Side-chain replacements in a minibinder against a transcription factor IIS-like protein

Target, a transcription factor IIS-like protein or one domain of it: MAAFWLGTIKNMIDVKVICDACDKEIITESIVIQEERFADGLINAFFVCSSCGKKHHLLYHDDKTKELQAKIQACDDIHQKAKKKALVRKLKARLDQINNRV

Starting binder: MSRKEIDKEILKILEDAAKEKDFDEEDVIEKIFSFKSRVAKESNMSKKEILTIFIKILLRWYNKVRKSGKASKKYLDLVRFIIALFVIELIQ

Predicted structure:
Amino acid sequence: MAAFWLGTIKNMIDVKVICDACDKEIITESIVIQEERFADGLINAFFVCSSCGKKHHLLYHDDKTKELQAKIQACDDIHQKAKKKALVRKLKARLDQINNRV
Amino acid sequence: MSRKEIDKEILKILEDAAKEKDFDEEDVIEKIFSFKSRVAKESNMSKKEILTIFIKILLRWYNKVRKSGKASKKYLDLVRFIIALFVIELIQ
């Protein structure tokens, strides 16, 4: 599948219920999510079919999104609710920018 | 709390949102976060196990609603974002 270098980044997730290489159900107890880092700082999160090894793309993200997620997890749900919401909005905006270049 | 119960509650939250054309994305996210916290308190599962279960349920649901052709771009974007939140947390 032509990816994000063609001026339009495909949807963050294009998950198939059945692996189009081996015809087995992908959503299993053995899903292993992995990362690969590109030279421009983008990170591809993907999983592989445990039966045939085909890579299935989930999303592109970067170090800033990792930082934002860590800040979100550090928020106190009781006393920092507004801060958490603002961080979630920032994370969404960043992910949309990364994955929706058009 | 069983996996079937987790599946049912997540899907209830998402299906209730799907009934509204102008659903509140932040409200849905808050409900999912709150439920995840409840699962953590009420189960013996590790953080990784809970995240993996949530991601699997959301991936299955996303594919189902995407294939239906009836889900709005806003709704599909929300489900993708919730998956991304948990994937980034899982691989931290």
């Amino acid at each position: 599948m032509a990816a994000f270098w063609l001026g339009t980044i495909k949807n963050m997730i294009d998950v198939k219920v059945i692996c189009d290489a081996c015809d087995k159900e992908i959503i299993t107890e053995s899903i292993v999510i992995q990362e690969e880092r590109f030279a421009d700082g983008l990170i591809n999160a993907f999983f592989v079919c445990s039966s045939c090894g085909k890579k299935h793309h989930l999303l592109y993200h970067d170090d800033k999104t990792k930082e934002l997620q860590a800040k979100i997890q550090a928020c106190d749900d009781i006393h920092q609710k507004a801060k958490k919401k603002a961080l979630v909005r920032k994370l969404k905006a960043r992910l949309d920018q990364i994955n929706n270049r058009v | 709390m069983s996996r079937k119960e987790i599946d049912k509650e997540i899907l209830k939250i998402l299906e209730d949102a799907a009934k509204e054309k102008d659903f509140d994305e932040e409200d849905v996210i808050e409900k999912i976060f709150s439920f995840k916290s409840r699962v953590a308190k009420e189960s013996n599962m590790s953080k990784k196990e809970i995240l993996t279960i949530f991601i699997k349920i959301l991936l299955r649901w996303y594919n189902k609603v995407r294939k239906s052709g009836k889900a709005s771009k806003k709704y599909l974007d929300l489900v993708r974002f919730i998956i991304a939140l948990f994937v980034i947390e899982l691989i931290q």

Nothing here was measured in an experiment; all structures and binding effects are computational predictions.

1. The first candidate made the replacements R3→A, R60→K and F86→W in the starting binder, which served as the reference. Binder R3 had formed a salt bridge with target E29, while R60 and F86 had only grazed target I27 and Q69, respectively. The variant was predicted to bind the target worse and was dropped. K60 settled against target V15, V17 and T28, but W86 added little and A3 lost the salt bridge, a possible cause of the decline.

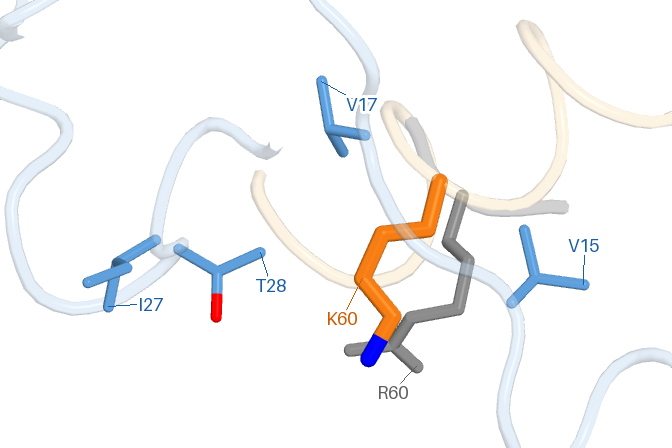
R60→K near target V15, V17, I27 and T28, with the old side chain gray, the new one orange and target residues blue. The close-ups each come from a single predicted structure, whose polar contacts are dashed; a bond that most other predictions lack is treated as absent in the text.

2. Next came K56→R, F86→L and E89→Q. Binder K56 had lain along target I27, T28, E29 and I31, hydrogen-bonding to the backbone of T28 and E29. F86 had brushed target Q69, and E89 had rested on Q69 and Q73. Under these replacements the modelled interface became much weaker, so the reference stood. R56 touched only target E29 and the I31 backbone, L86 lost contact, and Q89 kept its partners. Binder F33 and Q92 also lost contacts, so the damage could not be assigned to one site.

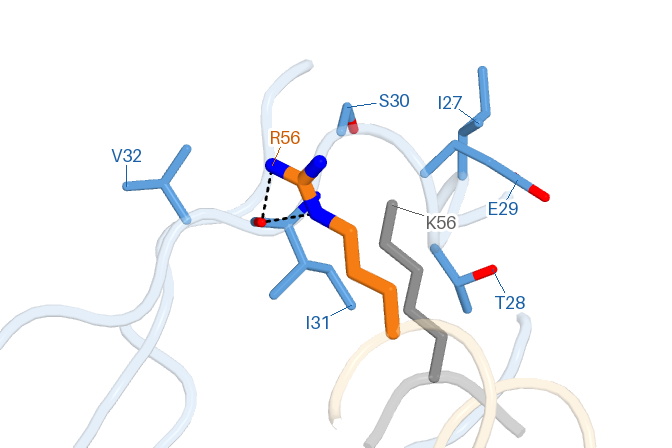
K56→R beside the target stretch from I27 to V32.

3. This candidate paired K56→R with I91→F. Binder K56 had held the target's I27–I31 stretch, and I91, in helix 4, had touched only target E35. The variant showed better predicted binding and became the reference. In a shifted pose, R56 lay against target T28, E29 and I31, hydrogen-bonding to the backbone of the last two. F91 spread across target I33, Q34 and E35, and its backbone bonded to K66. The broad ring probably covered more surface, though neither replacement was tested alone. Arginine at 56 evidently did not doom a design.

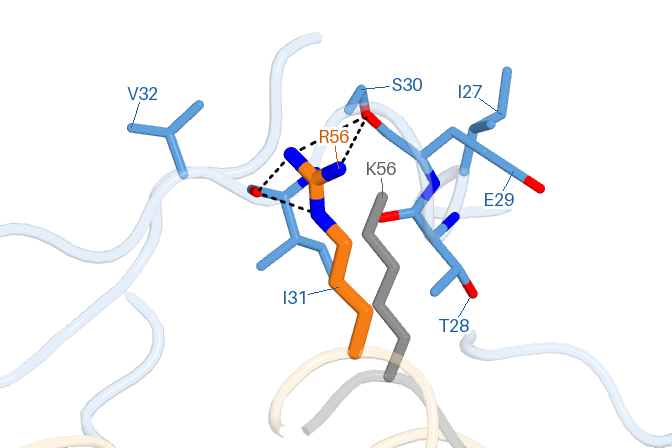
K56→R with target T28, E29, I31 and their neighbors.

4. F91→M and Q92→N altered the binder's tip, where F91 had covered target I33 to E35 and Q92 had bonded to the K66 backbone. The variant was predicted to bind about as well and was not kept. M91 covered the same residues but lost the backbone bond to target K66, while N92 made additional contact with that lysine. A flexible hydrophobic side chain seemed able to stand in for the ring.

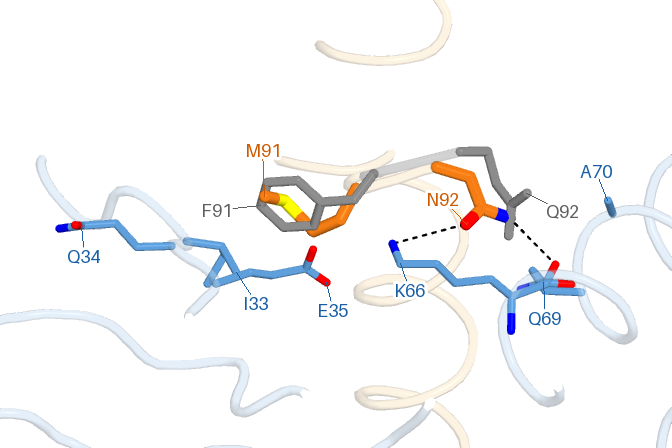
F91→M and Q92→N near target I33, Q34, E35 and K66.

5. E26→D, I88→Q and E89→S were tried together. Binder E26 had formed a salt bridge with target R89, and E89 had leaned on target Q69 and Q73. I88 had nestled among target L59, H61, T65, K66, Q69 and L95. The computed interface became weaker, and the candidate was discarded. D26 kept the bridge, S89 hydrogen-bonded to both glutamines, and Q88 bonded to target H61 and T65. However, Q88 no longer reached either leucine, suggesting that new polar bonds did not repay the lost hydrophobic packing.

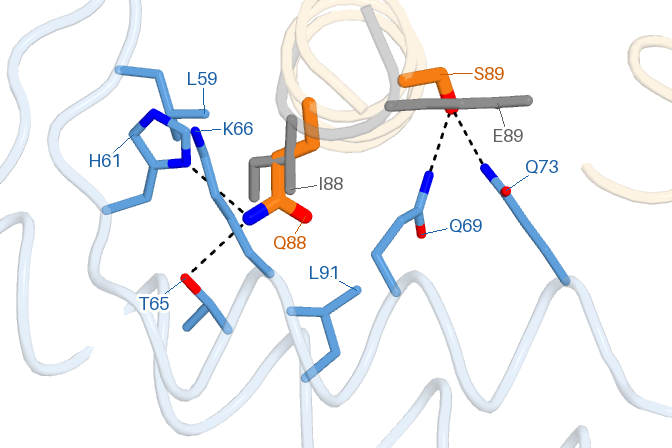
I88→Q and E89→S among target L59, H61, T65, Q69 and Q73.

6. The replacements were I29→G, L85→R and E89→A. Binder I29 had skimmed target V88, L85 had bonded through its backbone to target Q69, and E89 had contacted Q69 and Q73. Predicted binding was essentially unchanged, as was the reference. G29 lost contact and A89 nearly did, whereas R85 bonded to target Q69 and lay against L91. These positions appeared tolerant, although gains may have masked losses.

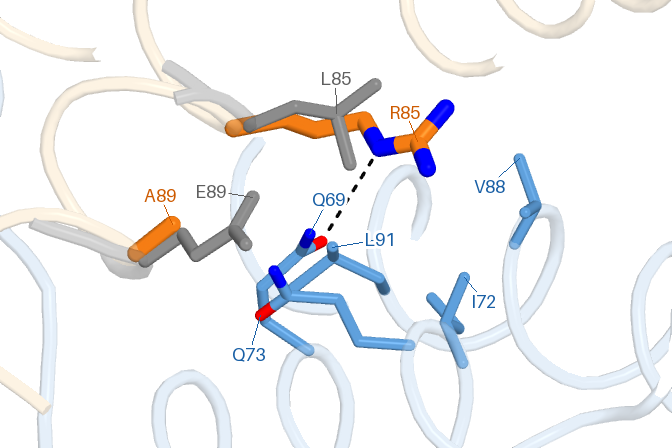
L85→R and E89→A near target Q69, Q73 and L91.

7. K67→M was combined with F81→L. Binder K67 had touched target V15, and F81 had rested on V88, L91, K92 and L95 of a target helix. The variant was expected to bind about as well and was not adopted. M67 still met target V15, but L81 retained only K92. The contacts did not explain why that loss cost so little.

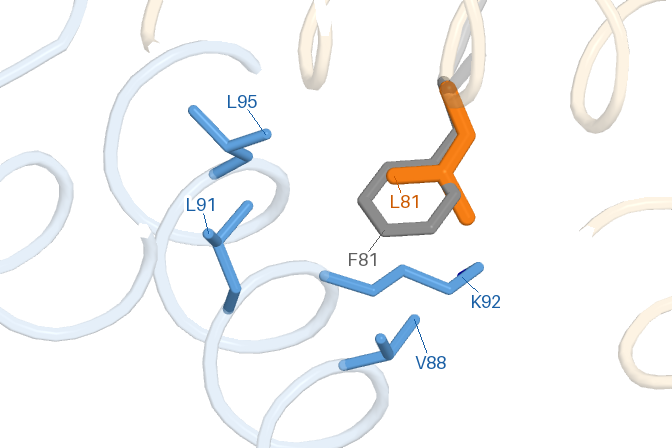
F81→L facing target V88, L91, K92 and L95.

8. This candidate carried L59→N, F91→Y and Q92→T. Binder L59 had sat against target I31, F91 against I33 to E35, and Q92 at the K66 backbone. The predicted interface became much weaker, leaving the reference in place. The binder took a different pose, in which N59 and T92 hardly met the target and Y91 kept only target I33. Added polarity at the hydrophobic positions 59 and 91 may have unseated it.

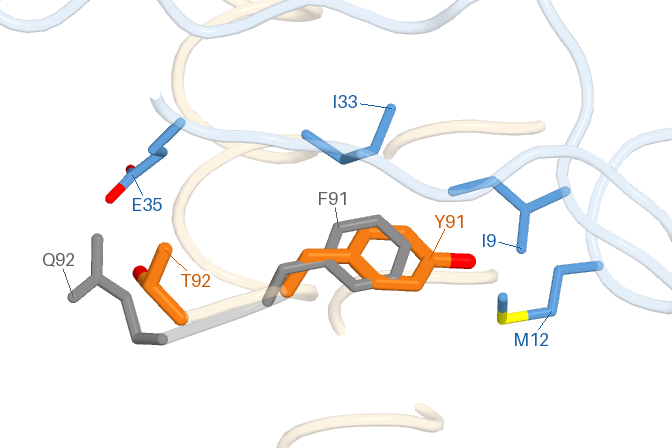
F91→Y and Q92→T near target I9, M12, I33 and E35, with the old binder laid onto the new pose.

9. N63→S, K64→E and L85→N followed. Binder N63 had touched target V17 and bonded to the K16 backbone, while K64 had touched target M12 and bonded to the I13 backbone. The main chain of L85 had bonded to target Q69. The variant showed similar predicted binding and was set aside. S63 made only glancing contact, E64 moved onto target I9 and V15, and N85 bonded to Q69 and touched L91. The new packing may have offset the lost backbone bonds.

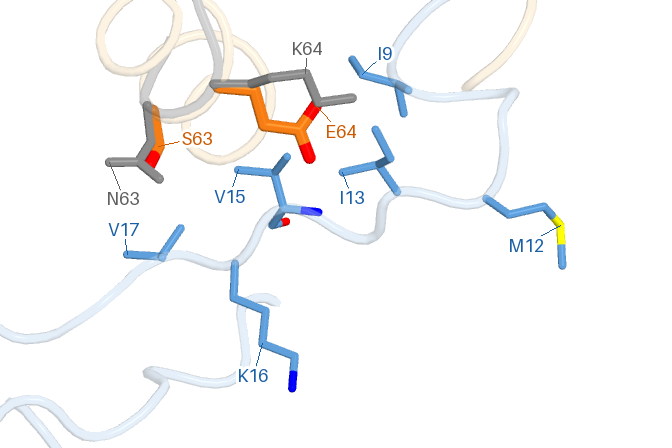
K64→E and N63→S near target I9, M12, V15, K16 and V17.

10. L59→I, R60→A and K64→N all fell in the binder's helix 3. L59 had contacted target I31, R60 had grazed T28, and K64 had engaged M12 and the I13 backbone. The variant was predicted to bind the target better, and all three replacements entered the new reference. I59 reached target F47 and L58 as well as I31. A60 and N64 lay against target V15, N64 bonded to the K16 backbone, and binder N63 and K67 bonded to the backbone of target I18. Shorter side chains plausibly let the helix sit closer while isoleucine filled a hydrophobic patch, but their contributions were not separated.

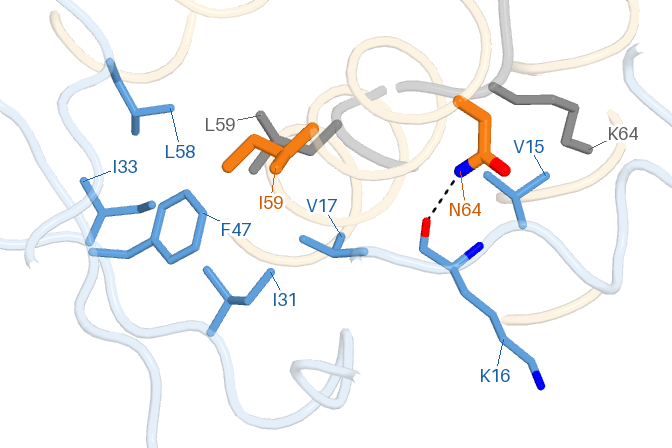
L59→I and K64→N with target V15, K16, I31, F47 and L58.

11. The next replacements were A18→H, N63→D and Q92→E. Binder A18 had touched target W5, N63 had met V17 and the I18 backbone, and Q92 had bonded to the K66 backbone. The modelled interface became neither stronger nor weaker, so the reference stayed. H18 and E92 lost their firm contacts. D63 kept its own but sat near the like charge of target D20, which gained salt bridges with binder R66 and K67. These effects may have cancelled.

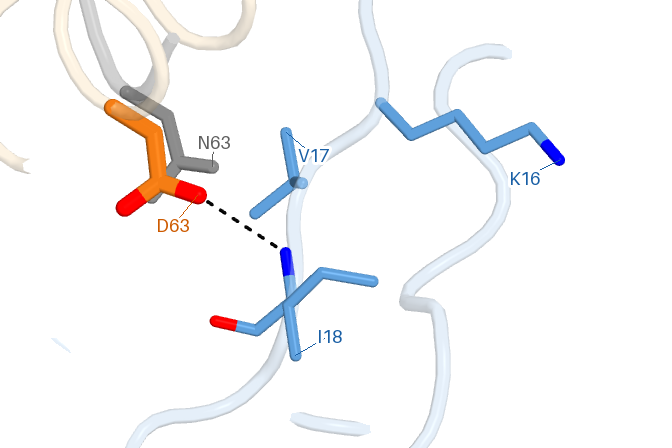
N63→D beside target K16, V17 and I18.

12. L11→I, K41→R and A84→S were introduced together. Binder L11 had touched target M12, A84 had touched target L59, and K41 had had no stable partner. The variant showed about the same computed binding and was not retained. I11 and S84 made only faint contacts, and R41 remained unpaired, suggesting that the original contacts were minor.

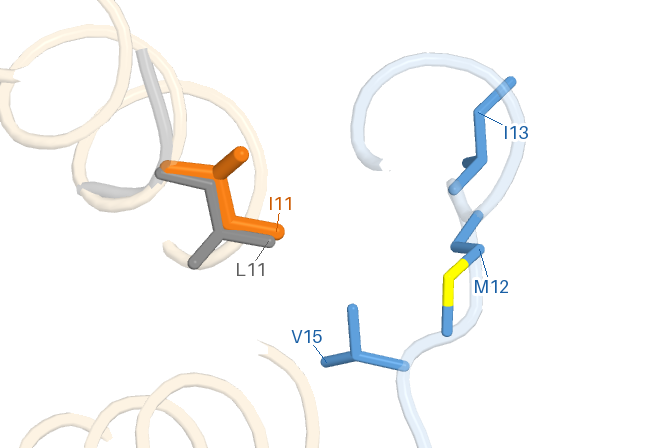
L11→I near target M12, I13 and V15.

13. This candidate combined F81→Y and V87→F. Binder F81 had lain on target V88, L91, K92 and L95, and V87 had fitted against target I33 and L59. The variant was predicted to bind far worse and was dropped. Y81 kept its partners and added a bond to the target V88 backbone, while F87 touched target I33, Q34, E35, A45 and H61. Yet both position 87 and binder I88 lost target L59, and binder E89 lost Q69. The bulky ring at 87 may have wedged helix 4 out of its seat, although it was not tested alone.

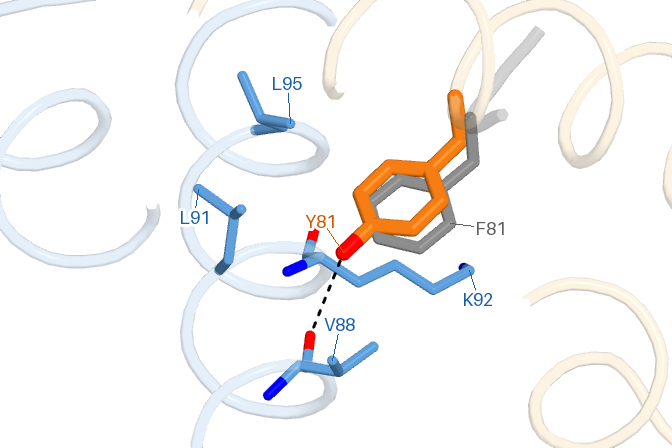
F81→Y against target V88, L91, K92 and L95.

14. F33→W was paired with V65→L. Binder F33, in helix 2, had rested on target K84 and V88, and V65 had brushed target W5 and I9. The predicted interface strength hardly moved, and the reference remained. W33 additionally reached target I72 and L65 settled on W5, but binder K67 lost its bond to target I18. There seemed to be room for larger side chains, without a net benefit.

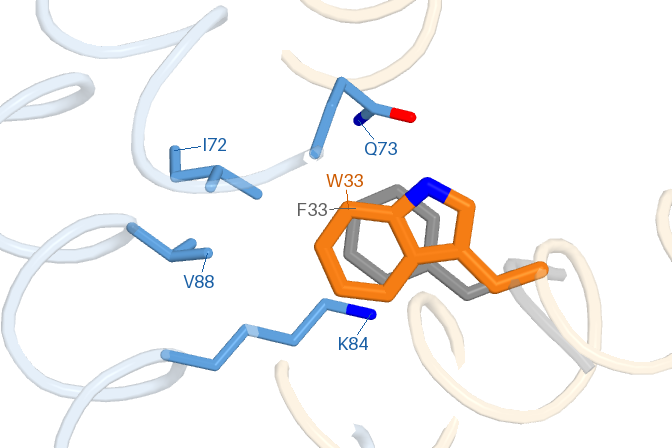
F33→W among target I72, Q73, K84 and V88.

15. The replacements were L11→F and F33→P. Binder L11 had contacted target M12, and F33 had covered target K84 and V88. The variant showed much poorer predicted binding and was discarded. F11 moved to target V15, P33 only skimmed target D77 and K84, and binder N63 lost its bond to target I18. Proline was the likelier cause, since it removed the aromatic surface and cannot donate the backbone hydrogen bond that a helix needs.

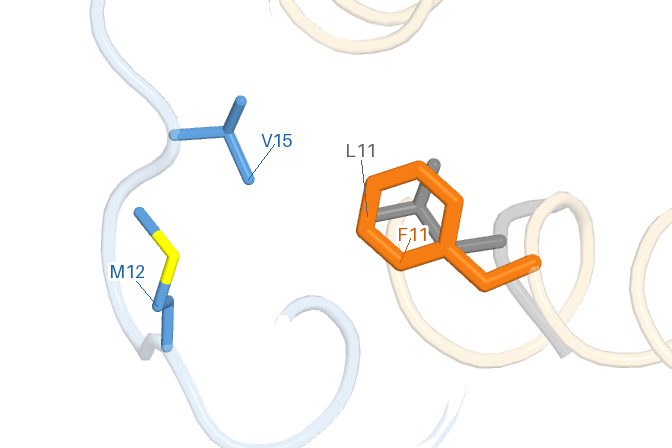
L11→F near target M12 and V15.

16. This candidate carried K12→P and F86→L. Binder K12 and F86 had only lightly touched target M12 and Q69, respectively. The variant was predicted to bind the target worse and was not kept. Neither new residue held a contact, binder F33 lost target K84, and binder F81 lost target L91. Proline may have distorted helix 1. However, every candidate that replaced F86 fared worse, so that ring may instead have supported the binder's fold.

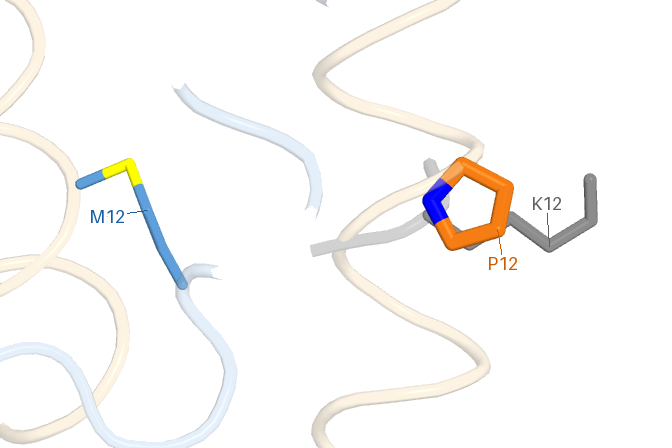
K12→P near target M12.

The best design was candidate 10, which carried K56→R, L59→I, R60→A, K64→N and I91→F. It was predicted to bind far better than the starting binder, with a confidently modelled interface.

Final binder: MSRKEIDKEILKILEDAAKEKDFDEEDVIEKIFSFKSRVAKESNMSKKEILTIFIRILIAWYNNVRKSGKASKKYLDLVRFIIALFVIELFQ

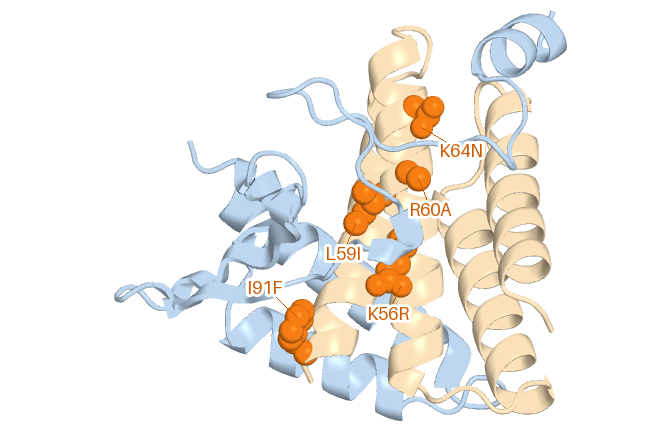
The final complex, with the target pale blue, the binder pale orange and side chains that differ from the start as orange spheres.

The predictions favored an interface carried by binder helices 3 and 4, although replacements always came in groups, so individual preferences remain inferences. In helix 3, they favored isoleucine at 59 against target I31, F47 and L58, and short side chains at 60 and 64 beside target V15. Hydrogen bonds from binder R56, N63, N64 and K67 to the target's loop backbones accompanied this packing. In helix 4, they favored compact valine at 87 and isoleucine at 88 around target L59, with phenylalanine or methionine at 91 over target I33 to E35. An aromatic residue at binder 33 suited target K84 and V88, flanked by salt bridges from binder E26 and E30 to target R89 and K81.

Binder positions 63 and 85 appeared tolerant. The predictions argued against polar side chains at 59 and 88, added bulk at 87, proline within helices and replacing F86. Extra contacts or hydrogen bonds did not rescue candidates that disturbed the central hydrophobic packing.